A methionine flanked by charged residues sat in the middle of the binding site on the Fe-S protein assembly chaperone HscA from Alphaproteobacteria, the target of an 82-residue minibinder. All structures and outcomes described here were computed predictions, not experimental measurements.

Target sequence: MLAVSAEERTTGVAQRIEVKPSYGLSHDDMADMLYDSLEYAEADVTQRLLVEARVEARRNLLALEAALANDGSLLAAAERATLDAARSHLEAAVSGEDRDAINAAAEALEGLSKPFAERRMDRGIREALAGLSVGELESRVGE

Starting binder: NLSEEELKEIVEKKSEKKLEKYFKKGLKKAKKTGDKEDLVEAFRELFYILMGEFAKLVENDYQYLFLAELIYELIIEFIKSQ

Folding the sequences together gives this model.
Amino acid sequence: MLAVSAEERTTGVAQRIEVKPSYGLSHDDMADMLYDSLEYAEADVTQRLLVEARVEARRNLLALEAALANDGSLLAAAERATLDAARSHLEAAVSGEDRDAINAAAEALEGLSKPFAERRMDRGIREALAGLSVGELESRVGE
Amino acid sequence: NLSEEELKEIVEKKSEKKLEKYFKKGLKKAKKTGDKEDLVEAFRELFYILMGEFAKLVENDYQYLFLAELIYELIIEFIKSQ
């Protein structure tokens, strides 16, 4: 969905028609979505849970990717290889249709990532505090 | 349940006073001892407190990494703003 703008001028019918067919968004994609929602309630629930699992997994992958880009040096080579393998397993599971596989891979990745998150916090705090001078922290009262 | 934006807003809003309190407390201790390790300890403990406090806002453990990154960024930004 393009976040094109909720607040733009609304001309009702014409705007709805133009928005639906055009961009990034094929008529086939819209028809597929409507067909799926009309077909079976249980299929709808299953699909929603799968989509939710994918979204959560991708959120965690992005967070880990950012942490590794900034602080990957906190990991020994063997630790990094273990995390990379777990990342790859989760990425592959996200591309599939098996929610339980996504959940299992995501749980494994989180367990392996906890020590990294803790080291990262400790290092980040130490670096931020290293830039502070005790003498410069005297009162900024009045400002 | 909660969108990414909703979770960020809740965590940021509820964390602000604890960040100030822990920075001031840790700073007093560090001035008394002359050891910045006391500040590090205070913020490390705060990280775990915030993780525990907000983990119940998410329905599963899969969001640990996202929550940890969010809280990490808040703590670092707060320290640098001092």

The binder's second and third helices lay against that methionine, Met121, and the nonpolar stretch continuing through target Ile125 and Leu129. The start of the third helix faced a polar region containing target Glu56, Glu107 and Glu110. Each variant was made from the baseline, the best design up to that point, and compared with it.

## Variant 1: Leu39

Mutating leucine 39 to alanine in the binder's second helix was predicted to be tolerated, and the baseline stayed. Leucine had rested against target Leu129, which alanine hardly reached. The binder shifted its pose without losing rank, suggesting that this contact was dispensable.

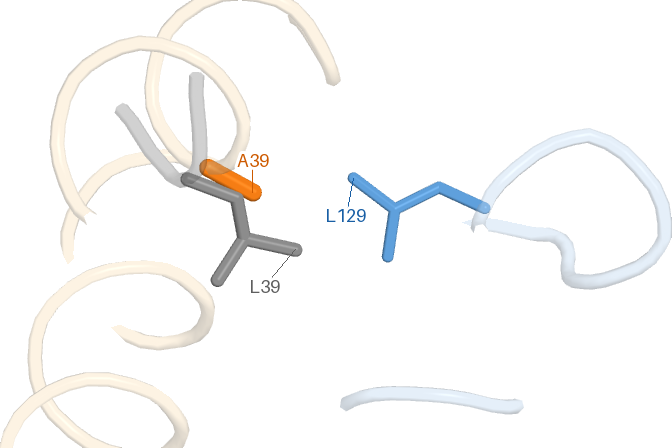
Leucine 39 to alanine beside target Leu129, with the old side chain gray, the new one orange and the target residue blue. These views use one predicted model apiece and draw its polar contacts as dashes; only those that persist from model to model count as bonds in the text.

## Variant 2: Ala68

Changing alanine 68 to glycine in the third helix left the ranking about level. Alanine had only grazed target Ala117, and glycine made no consistent contact, so there was apparently little to lose. Alanine was retained.

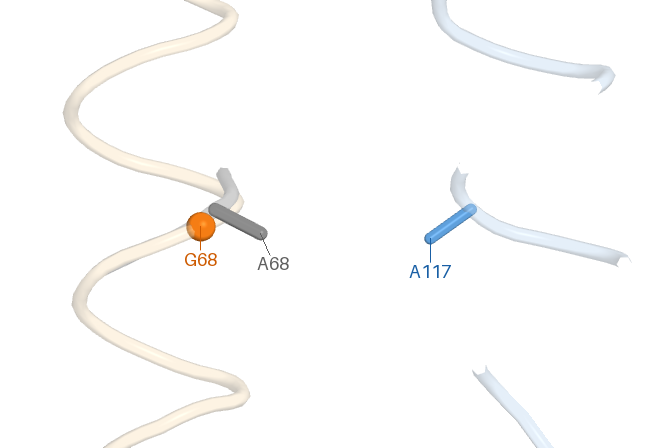
Alanine 68 to glycine near target Ala117.

## Variant 3: Glu37

The mutation of glutamate 37 to lysine, in the second helix, was predicted to weaken binding and was dropped. Glutamate had formed a salt bridge with target Arg126. The variant could not be placed reliably, but exchanging attraction for repulsion was a likely cause.

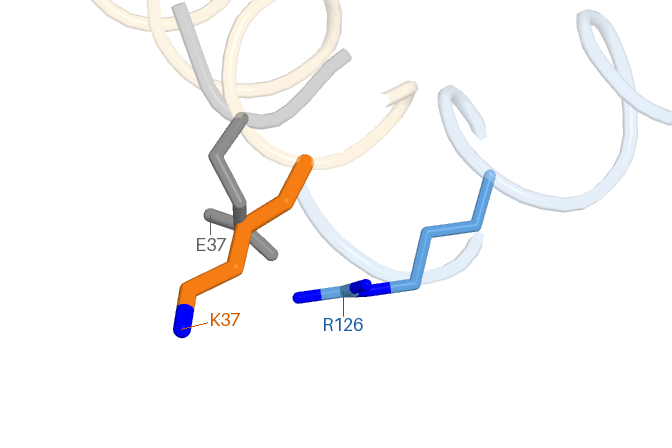
Glutamate 37 to lysine with target Arg126.

## Variant 4: Tyr64

Changing tyrosine 64 to arginine in the third helix was predicted to strengthen binding. Tyrosine had lain against target Glu110 and Lys114, whereas arginine formed a salt bridge with Glu110, probably a better match for this acidic patch. The pose also shifted, adding packing between the second helix and target Met121 and Asp122, while hydrogen bonds to target Glu56 and Asn60 were lost. This variant became the baseline.

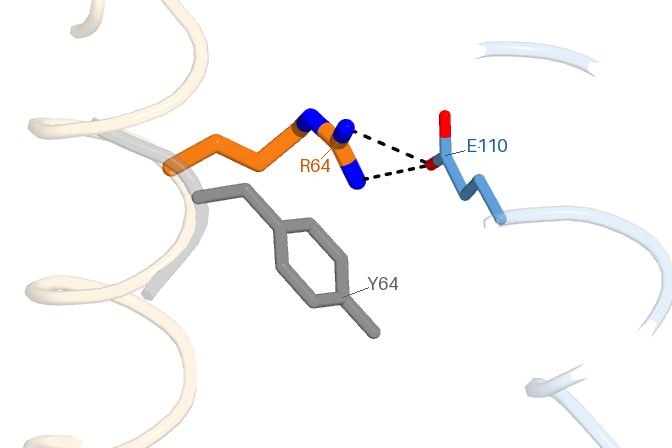
Tyrosine 64 to arginine beside target Glu110, with the old binder superimposed on the new pose.

## Variant 5: Phe23

In the first helix, phenylalanine 23 to tyrosine was predicted to be harmless but was not adopted. Phenylalanine had nestled against target Leu137 and Val141, while the more polar tyrosine only brushed Arg140. Binder Lys36 picked up contact with target Leu137, which may have compensated.

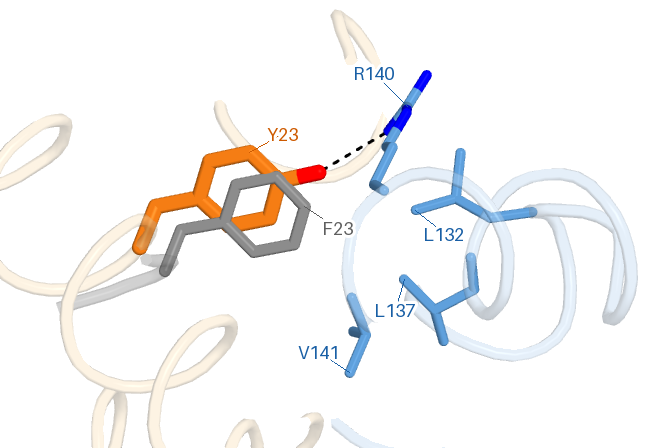
Phenylalanine 23 to tyrosine among target Leu137, Arg140 and Val141.

## Variant 6: Asn60

Mutating the binder's asparagine 60 to glutamine, in the loop before the third helix, was predicted to be very damaging and was rejected. Asparagine had made only marginal contact with target Glu56, and the variant had no dependable pose. The contacts did not explain so large a cost for one extra methylene group.

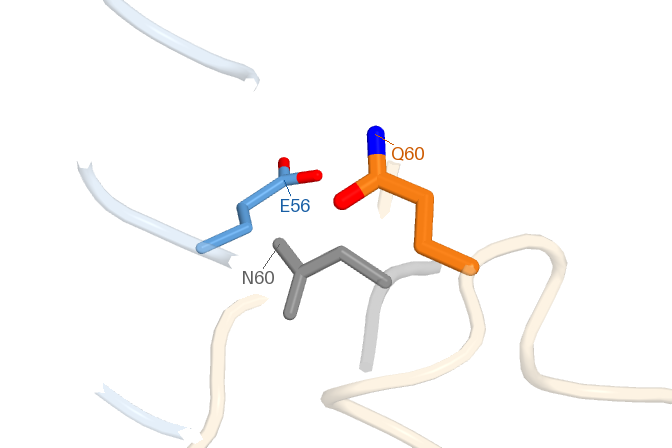
Binder asparagine 60 to glutamine near target Glu56.

## Variant 7: Ile79

With isoleucine 79 changed to phenylalanine, late in the third helix, the design ranked far lower and was discarded. Isoleucine had fitted against target Ala128 and Leu129. The rigid aromatic ring may have been too bulky there, although the variant's placement was too uncertain to show this.

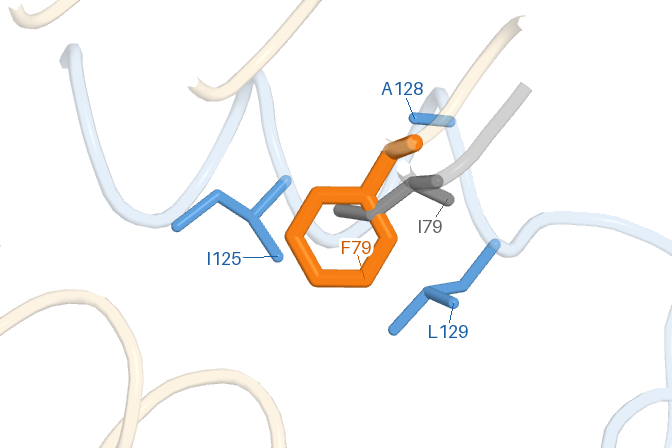
Isoleucine 79 to phenylalanine with target Ile125, Ala128 and Leu129.

## Variant 8: Lys36

Changing lysine 36 to arginine in the second helix made little difference to predicted binding, so lysine stayed. It had hydrogen-bonded to the backbone of target Leu129 and Leu132. Arginine kept only the Leu129 bond, which apparently sufficed even as some first-helix packing disappeared.

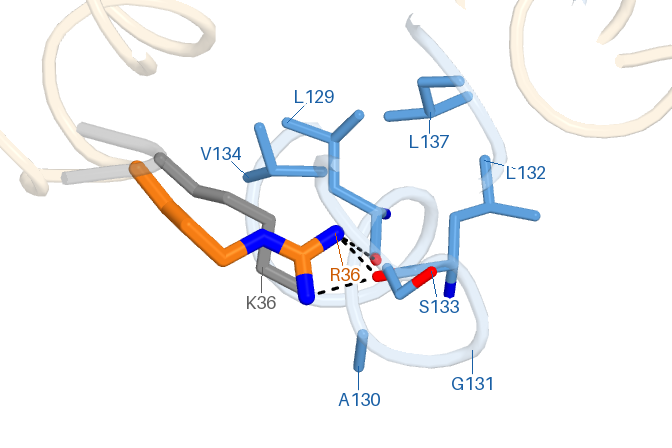
Lysine 36 to arginine beside the target segment around Leu129 and Leu132.

## Variant 9: Arg44 and Asp61

Two mutations, arginine 44 to lysine in the second helix and aspartate 61 to arginine at the start of the third, were together predicted to be advantageous. Lys44 preserved the salt bridge to target Asp122, with less packing around it. Asp61 had sat near the like charge of target Glu56, whereas Arg61 formed salt bridges with target Glu107 and Glu110, lay against Ala106 and made a backbone hydrogen bond with Glu56.

Better charge matching was a plausible explanation, though this comparison could not separate the mutations. Both entered the baseline.

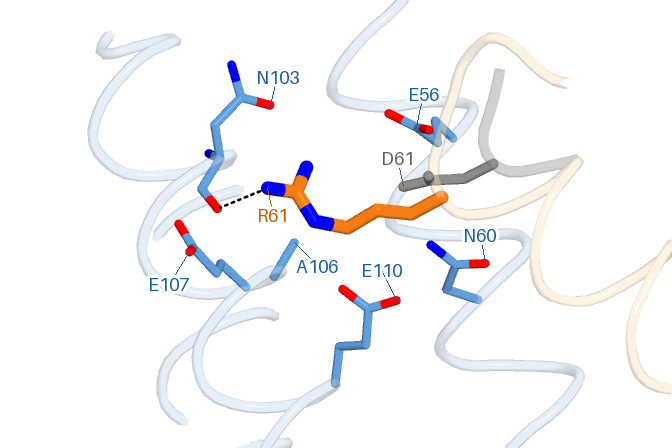
Aspartate 61 to arginine among target Glu56, Ala106, Glu107 and Glu110.

## Variant 10: Tyr72

Mutating tyrosine 72 to tryptophan, midway along the third helix, was predicted to be harmful. Tryptophan kept tyrosine's contacts with target Met121 and Gly124 and added Arg120, so lost packing did not account for the result. The larger ring may have been awkward to accommodate, and it was not kept.

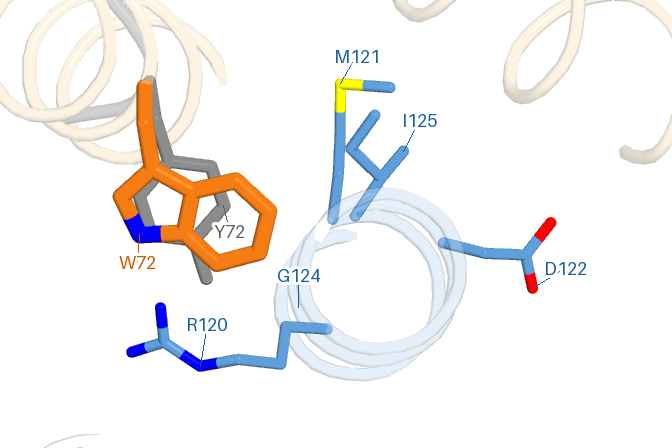
Tyrosine 72 to tryptophan against target Arg120, Met121 and Gly124.

## Variant 11: Arg61

Returning arginine 61 to aspartate made the design rank lower. The salt bridges to target Glu107 and Glu110 vanished, leaving a negative charge close to Glu110. Because binder Lys44 remained, this isolated position 61 and supported the inference that an acid suited the patch poorly. Arginine stayed.

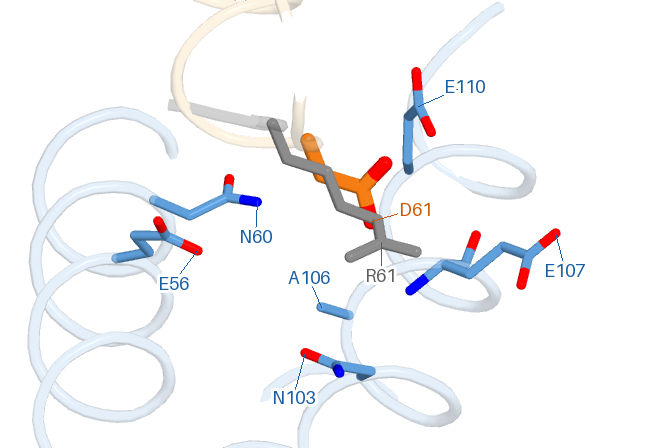
Arginine 61 to aspartate facing target Glu56, Glu107 and Glu110.

## Variant 12: Ile75

In the third helix, isoleucine 75 to tyrosine was predicted to weaken binding and was set aside. Tyrosine made fuller contact with target Ile125, which isoleucine had only skimmed. However, binder Tyr48 lost its packing with target Met121, and binder Ile76 lost target Gly124 and Ile125. The ring seemed to gain its contact at the expense of other residues.

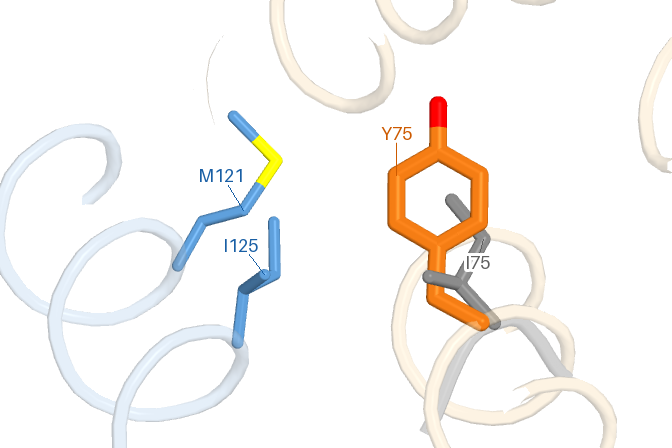
Isoleucine 75 to tyrosine near target Met121 and Ile125.

## Variant 13: Arg61 and Tyr62

Pairing arginine 61 to glutamine with tyrosine 62 to glutamine was predicted to be tolerated, leaving the baseline unchanged. Gln61 replaced the salt bridges with hydrogen bonds to target Asn60, Glu110 and the Ala106 backbone. Position 62 moved its contact from target Arg59 to Glu56. A neutral hydrogen-bonding residue could apparently stand in for Arg61, at least alongside Gln62.

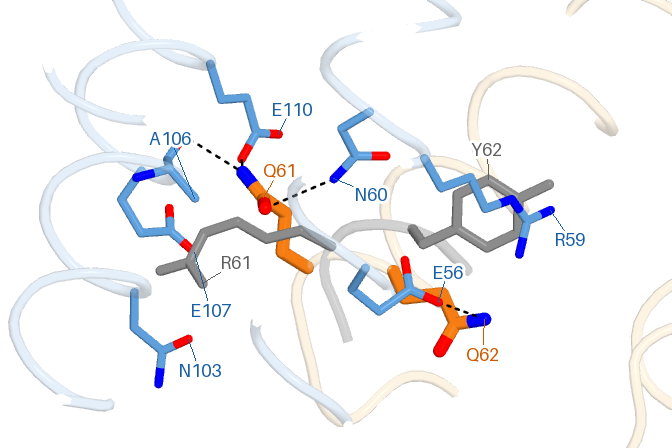
Arginine 61 and tyrosine 62, each changed to glutamine, near target Glu56, Arg59, Asn60 and Glu110.

## Variant 14: Phe43 and Ile79

Combining phenylalanine 43 to histidine in the second helix with isoleucine 79 to valine in the third was predicted to weaken binding greatly. His43 still met target Ile125, and Val79 still met target Ala128 and Leu129, so the contact partners offered no explanation. Added polarity or reduced bulk may have compromised the nonpolar packing, but neither mutation could be blamed alone. Both were dropped.

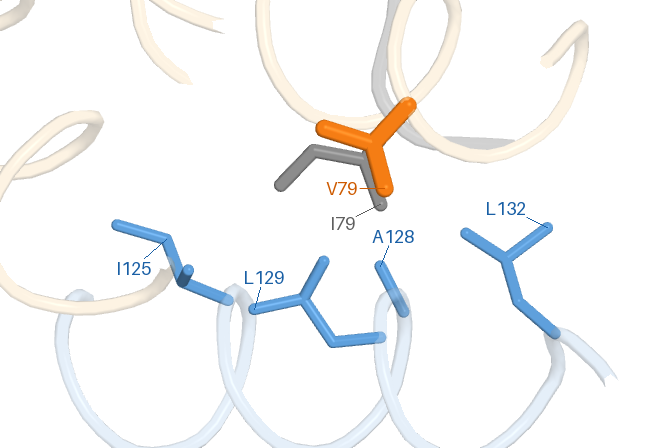
Isoleucine 79 to valine beside target Ile125, Ala128 and Leu129.

## Variant 15: Lys24 and Leu27

A variant with lysine 24 changed to valine and leucine 27 to lysine, both in the first helix, ranked about the same and was not carried forward. Position 24 lost contact with target Val141, while position 27 kept Val141 but lost Leu137 and Glu138. Binder Lys31 also lost its salt bridge to target Glu138. This edge of the interface seemed forgiving, perhaps helped by binder Leu39 reaching target Leu137.

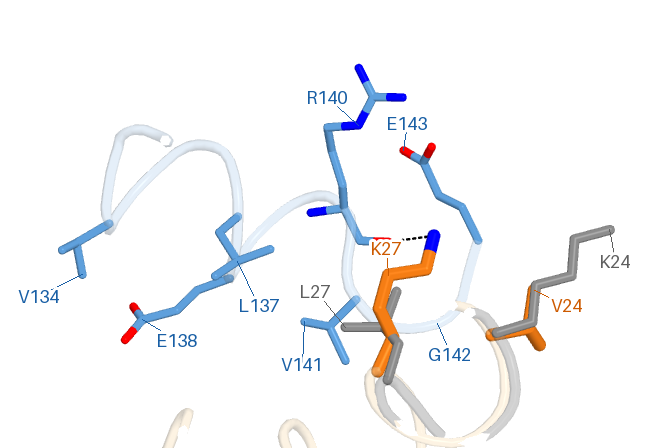
Lysine 24 to valine and leucine 27 to lysine near target Leu137, Glu138 and Val141.

## Variant 16: Tyr72

Changing tyrosine 72 to asparagine was predicted to be helpful, and this became the baseline. Asparagine kept the contact with target Met121 but not Gly124. Binder Ile76 lost some packing, and binder Glu41 no longer sat close to the like charge of target Asp122. Taken with the tryptophan result, this suggested that a smaller side chain fitted more comfortably against the target helix.

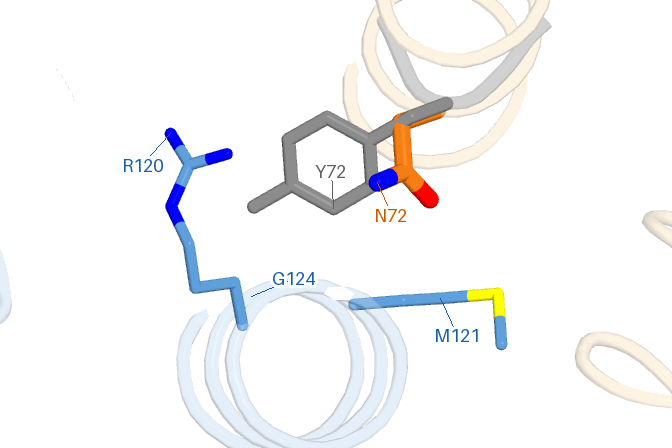
Tyrosine 72 to asparagine beside target Arg120, Met121 and Gly124.

## What the predictions favored

Variant 16 was the best design overall, ranking far higher than the start, with a confidently predicted interface. It carried arginine 44 to lysine, aspartate 61 to arginine, tyrosine 64 to arginine and tyrosine 72 to asparagine.

Final binder: NLSEEELKEIVEKKSEKKLEKYFKKGLKKAKKTGDKEDLVEAFKELFYILMGEFAKLVENRYQRLFLAELINELIIEFIKSQ

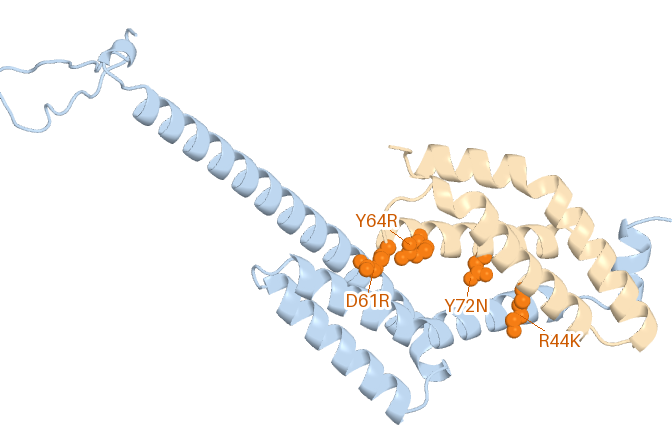
The final complex, with the target pale blue, the binder pale orange and side chains that differ from the start as orange spheres.

The predictions favored a nonpolar center, with binder Val40, Phe43, Phe47, Ile75 and Ile79 covering target Met121, Ile125, Ala128 and Leu129, although Val40 and Phe47 were never varied. Around it they favored complementary charges: binder Glu37 opposite target Arg126, a basic residue at 44 opposite target Asp122, and arginines at 61 and 64 facing the acidic patch around target Glu110. Glutamines at 61 and 62 together were an acceptable alternative. Asparagine was the best residue tried at binder positions 60 and 72, while the first helix and positions 36, 39 and 68 accepted the changes tested.

The binder features that the predictions disfavored were lysine at 37, aspartate at 61, glutamine at 60, histidine at 43 combined with valine at 79, and bulky aromatic rings at 72, 75 or 79.